Minibinder variants against YtxJ

The target was the bacillithiol system redox-active protein YtxJ from Acidobacteriota.

Target sequence: MKAQFKEFYEVEKLEELFKASHNKPVVFFKHSMTCPISKNVLREIAEVDSEIWLMVVQDARKVSNAFAEKTGIKHESPQTVVIKDGKPIYNASHYDATASDVESVISEFEAVK

Starting binder: SAEEKFASYLQSLEDIRVAYRILKKMLRDDPGMADFTRANIADAERQHRITLMAAIAHARANGLEGLFHLLPYSP

All structures and effects described here came from computational prediction, and none was measured.

Asp15→Glu + Ala19→Ile + Phe36→Leu ranked worse than the starting binder, which remained the baseline. Binder Asp15 had hydrogen-bonded to target His75, Ala19 had rested against target Ile37, and Phe36 had grazed target Asn40 and Tyr95. The variant had no reliable binding pose, and no single swap could be blamed.

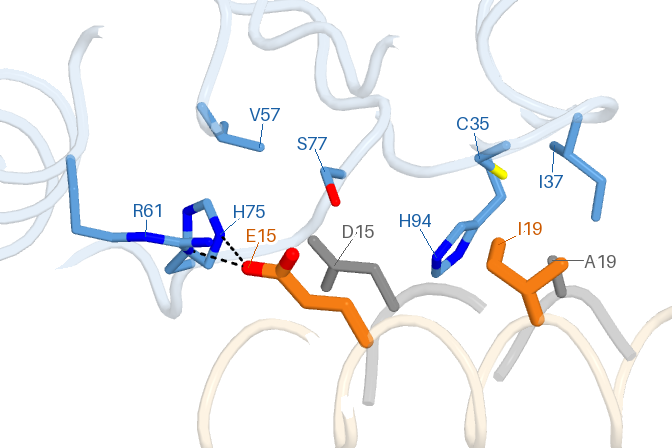
Asp15→Glu and Ala19→Ile near target Ile37, His75 and Ser77, with old side chains gray, new ones orange and target residues blue. Throughout, dashed lines are the polar contacts of just the one model drawn; the description keeps to bonds found in a majority of the models.

Ser8→Tyr weakened predicted binding and was dropped. The serine, in the binder's first helix, had only brushed target Arg61. With tyrosine the complex could not be modelled confidently, perhaps because the ring was too bulky there.

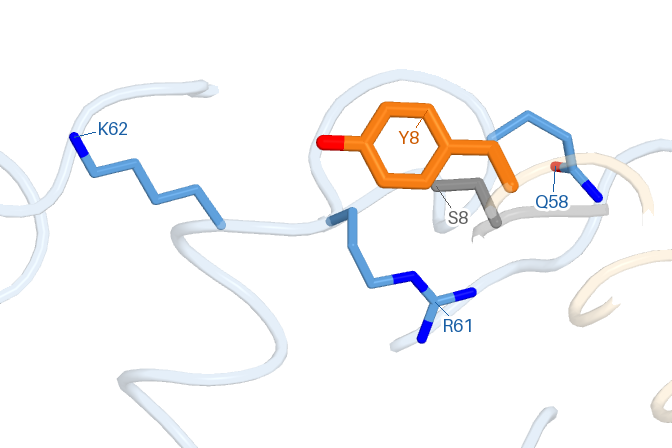
Ser8→Tyr beside target Gln58, Arg61 and Lys62.

Ser8→Gln + Asp15→His + Asp43→Tyr also ranked below the baseline, with no dependable pose. It removed both the aspartate bonded to target His75 and the one forming a salt bridge with target Lys39. Either loss could have mattered.

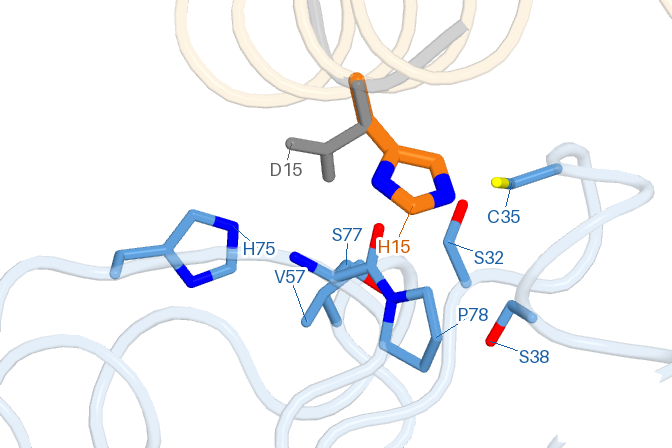
Asp15→His, overlaid on the baseline pose, near target His75 and Ser77.

Ala19→Gly + Leu23→Phe + Asn40→Gln was expected to reduce affinity and was set aside. Binder Ala19 and Leu23 had both packed against target Ile37, while binder Asn40 had hydrogen-bonded to the target's own Asn40. The pose became uncertain. Glycine may have loosened the helix, or phenylalanine crowded Ile37.

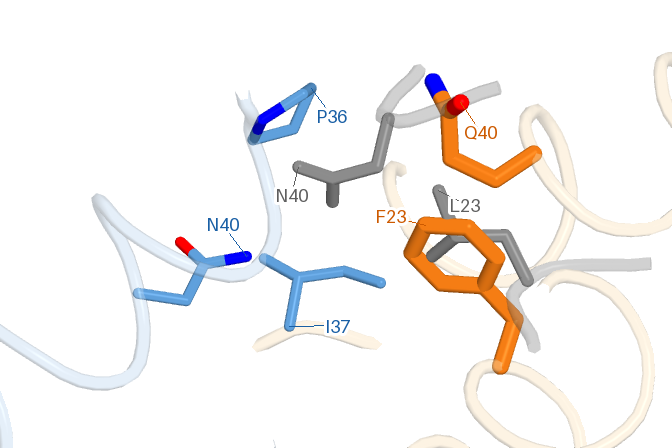
Leu23→Phe and Asn40→Gln with target Pro36, Ile37 and Asn40.

Ala44→Leu ranked worse and was not kept. This alanine in the binder's second helix had lain against target Pro36. No convincing pose remained with leucine, suggesting little room beside the proline ring.

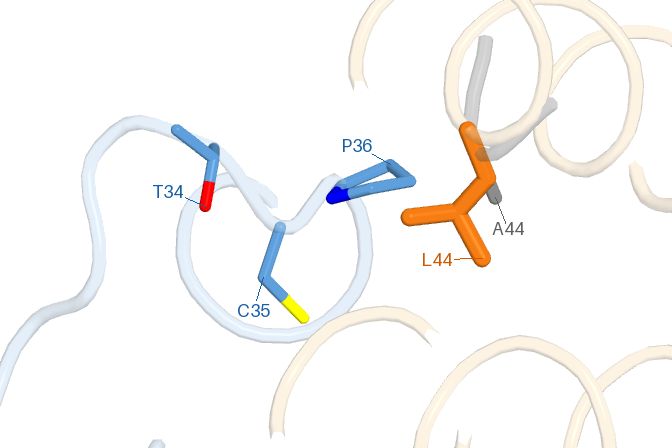
Ala44→Leu next to target Thr34, Cys35 and Pro36.

With Asn40→Gln alone, predicted binding was much stronger, and this variant became the baseline. The glutamine kept the contact with target Pro36 and the hydrogen bond to target Asn40, and added a bond to target Tyr95, probably thanks to its extra methylene. Binder Phe36 also settled against target Asn40 and Tyr95. The earlier loss with this swap therefore seemed to stem from the accompanying changes at 19 and 23.

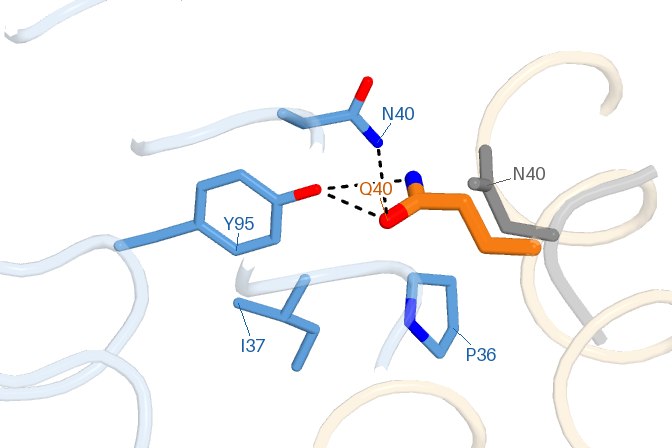
Asn40→Gln among target Pro36, Asn40 and Tyr95.

Ser8→Asn + Ala19→Gln + Asp30→Glu ranked worse, leaving the baseline in place. Binder Asn8 hydrogen-bonded to target Arg61 and the Gln58 backbone, and Gln19 to the backbone of target Ile37 and Ser77. Loop residue 30 had no lasting target contact in either form. However, binder Gln11 lost its packing on target His75, and Asp15 its packing on target Ser77, so the new bonds may have come at the cost of neighbouring fit.

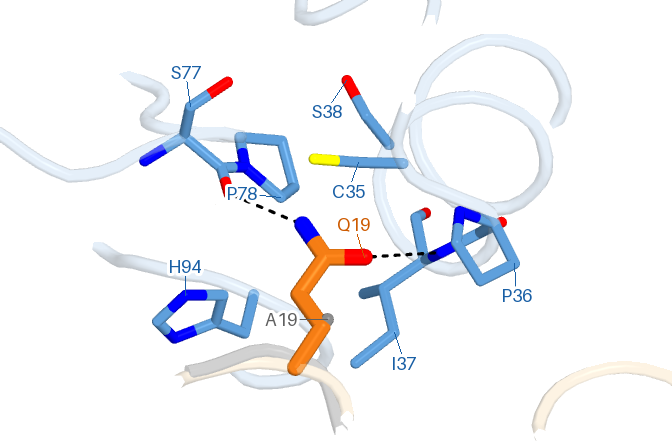
Ala19→Gln near target Cys35, Ile37 and Ser77.

Gln11→Thr + Ser12→Tyr + Gln47→Asp was expected to reduce affinity sharply and was discarded. The original residues had packed on target His75, hydrogen-bonded to target Gln58 and packed on target Thr34, respectively. With all of them changed, no trustworthy pose emerged, and their effects could not be separated.

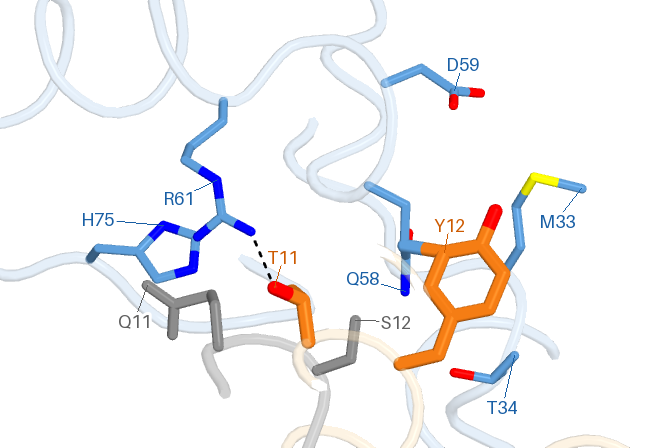
Gln11→Thr and Ser12→Tyr near target Gln58, Arg61 and His75.

Ala7→Leu + Leu23→Ile + Gln40→Leu ranked far worse and was likewise dropped, its pose unresolved. Leucine could not make binder Gln40's hydrogen bonds to target Asn40 and Tyr95, a plausible cause. Reshaping residue 23 against target Ile37, or enlarging residue 7 near target Arg61, may have contributed.

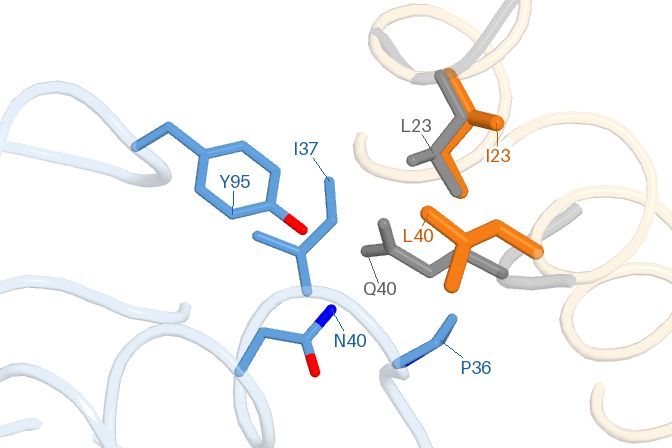
Gln40→Leu and Leu23→Ile with target Ile37, Asn40 and Tyr95.

For Ser8→Asn + Lys24→Arg + Thr37→Ala, predicted binding was much weaker, and the baseline stood. Binder Ser8 had only skimmed target Val57, Gln58 and Arg61, while Lys24 and Thr37 had no persistent target contacts. The old contacts did not explain why the pose became unreliable.

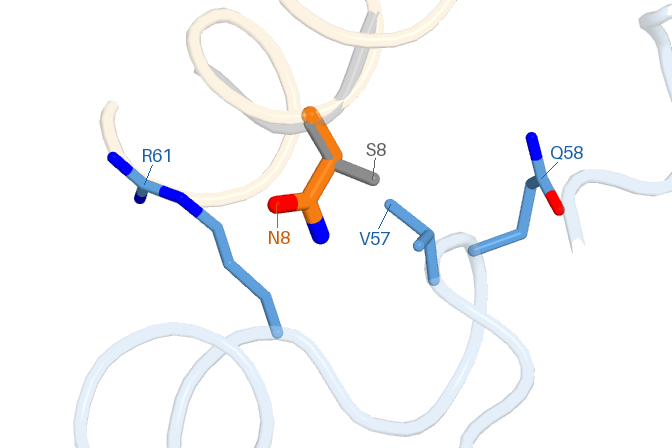
Ser8→Asn beside target Val57, Gln58 and Arg61.

Ala19→Ser ranked far below the baseline and was not adopted. Serine packed against target Ile37 just as alanine had, so the contacts offered no explanation. Burying a hydroxyl without a partner may have been costly in this setting.

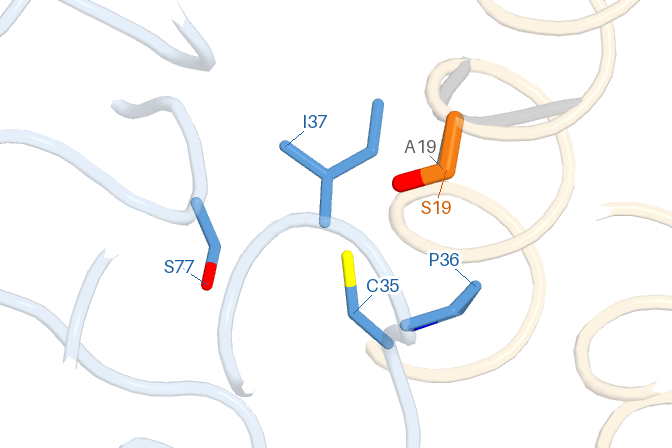
Ala19→Ser near target Cys35, Ile37 and Ser77.

Ile16→Gln weakened predicted binding greatly and was rejected. The isoleucine had packed against target Thr34, whereas glutamine hydrogen-bonded to that residue's side chain and backbone. Binder Gln11 also lost its packing on target His75. Nonpolar contact with Thr34 was apparently worth more than the new bonds.

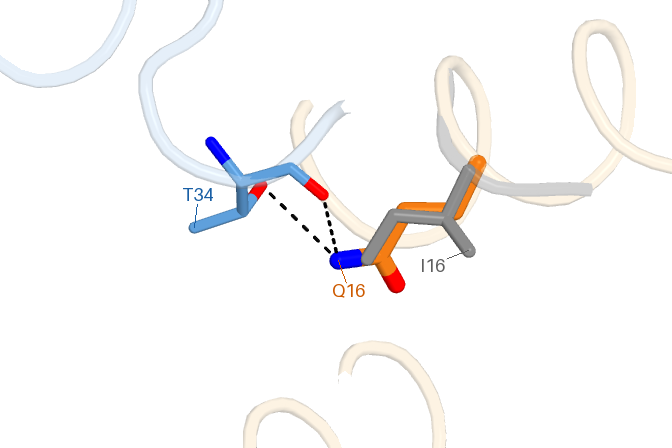
Ile16→Gln against target Thr34.

Ala7→Glu + Ile16→Tyr + Ala19→Phe ranked far worse, gave no credible pose and was not carried forward. Binder Ala7 had been marginal to the interface, but Ile16 and Ala19 had sat against target Thr34 and Ile37. Aromatic rings on successive helical turns may have overfilled that space.

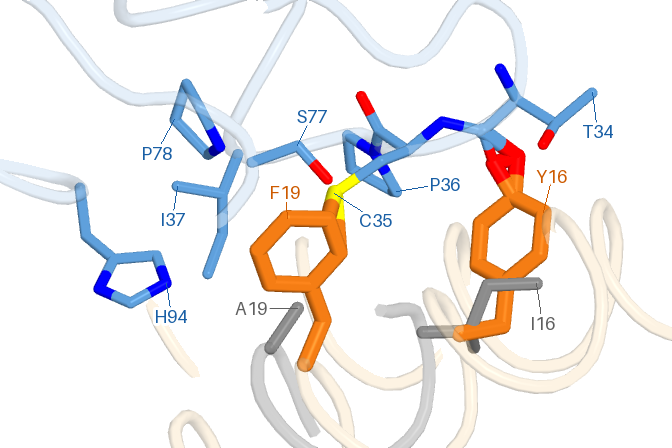
Ile16→Tyr and Ala19→Phe near target Thr34, Pro36 and Ile37.

Ser8→Asn + Ser12→Asp + Ala19→Ser was expected to enhance affinity greatly and became the new baseline. Binder Asp12 kept the hydrogen bond to target Gln58 and added a salt bridge to target Arg61. That arginine also packed against binder Asn8 and gained a hydrogen bond from Gln11. Binder Asp15 traded packing on target Ser77 for a hydrogen bond, while Ser19 still lay against target Ile37. Since Ser19 alone had ranked far worse and Asn8 had appeared only in losing variants, the new charge pair was the likeliest contributor, though it was not tested separately.

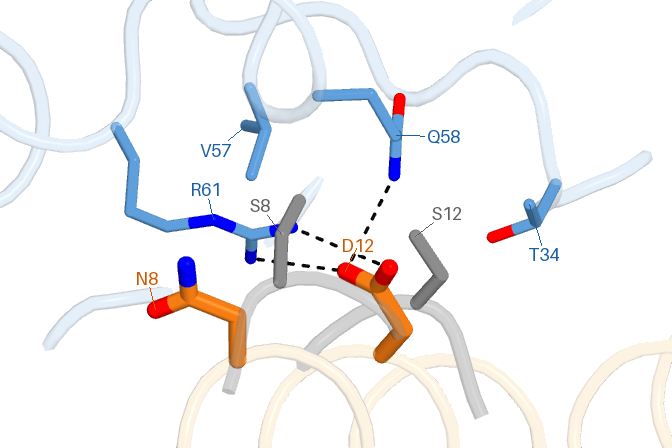
Ser12→Asp and Ser8→Asn beside target Val57, Gln58 and Arg61.

Ser19→Asn + Asp43→Glu + Phe68→Tyr ranked better and took over as the baseline. Binder Asn19 extended its packing from target Ile37 to Cys35 and Pro36, and hydrogen-bonded to the backbone of Ile37 and Ser77, while binder Asp15 lost its bond to Ser77. Glu43 retained the contact with target Pro36 and the salt bridge to target Lys39. Residue 68, in the third helix, made no steady target contact. Asn19 may have supplied the gain, with a shorter amide that fitted better than the earlier glutamine, but neither was tried alone.

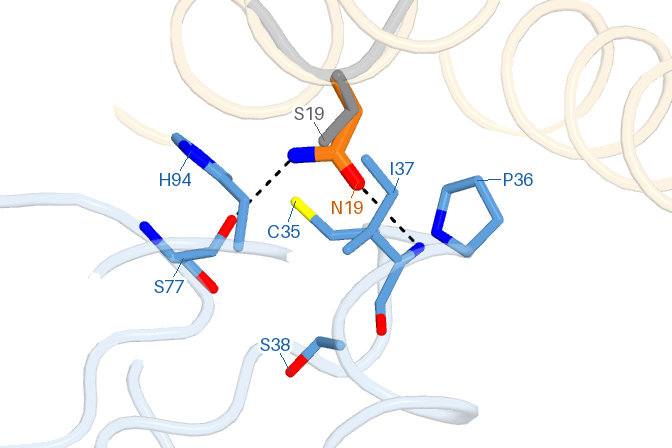
Ser19→Asn among target Cys35, Pro36, Ile37 and Ser77.

Asp12→Met + Ile22→Ala + Ala44→Arg made predicted binding far weaker and was dropped. It removed the charge paired with target Arg61, shortened the side chain touching target Ile37 and His94, and put bulk beside target Pro36. Any of these could have explained the lack of a reliable pose.

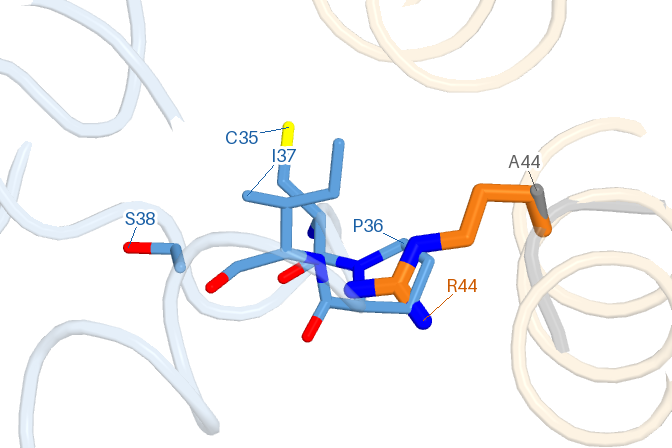
Ala44→Arg, overlaid on the baseline pose, near target Cys35, Pro36 and Ile37.

Asp12→Leu ranked far worse, so the baseline was retained. Leucine, although similar in size to aspartate, could neither hydrogen-bond to target Gln58 nor pair with target Arg61. This swap alone left the pose uncertain, supporting the importance of those polar contacts.

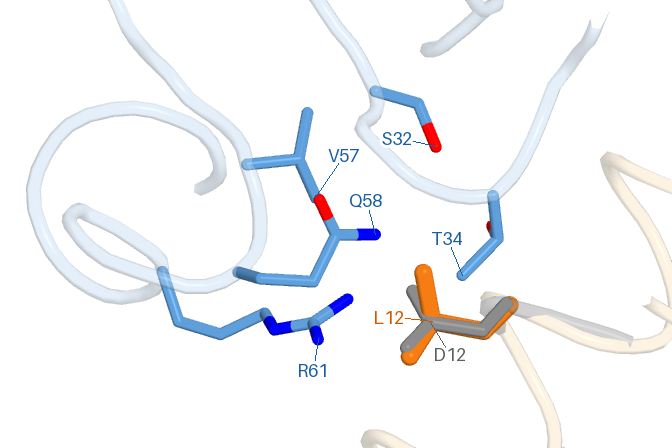
Asp12→Leu, overlaid on the baseline pose, near target Gln58 and Arg61.

The best design carried Ser8→Asn + Ser12→Asp + Ala19→Asn + Asn40→Gln + Asp43→Glu + Phe68→Tyr. It ranked far better than the start, and its interface was predicted with confidence.

Final binder: SAEEKFANYLQDLEDIRVNYRILKKMLRDDPGMADFTRAQIAEAERQHRITLMAAIAHARANGLEGLYHLLPYSP

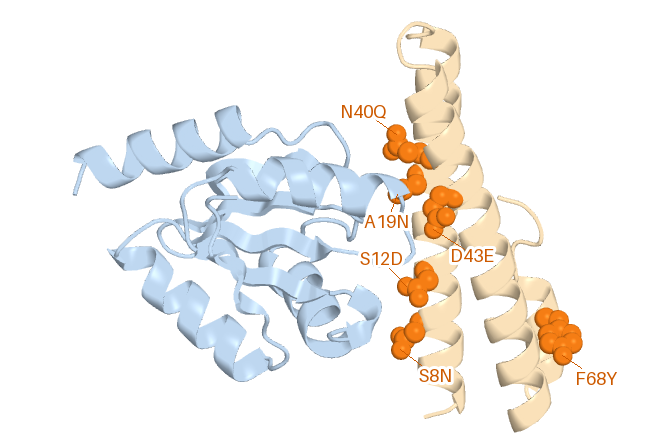
The final complex, with the target pale blue, the binder pale orange and side chains that differ from the start as orange spheres.

Overall, the predictions favored well-placed polar groups around a compact nonpolar patch. Single swaps gave the clearest support to binder Gln40, long enough to bond with target Asn40 and Tyr95, and Asp12, a short acid facing target Gln58 and Arg61. They also favored nonpolar Ile16 against target Thr34 and small Ala44 against target Pro36. Evidence from combined swaps favored Asn19 for reaching the backbone of target Ile37 and Ser77.

The best design also kept binder Gln11 and Asp15 at target His75, an acid at 43 opposite target Lys39, and Ile22, Leu23 and Met26 over target Ile37, His94 and Tyr95, though none was tested individually. The predictions disfavored tyrosine at binder position 8, nonpolar residues at 12, bulk at 44 and, less certainly, large hydrophobic residues at 19. They also argued against adding hydrogen bonds at the expense of existing packing.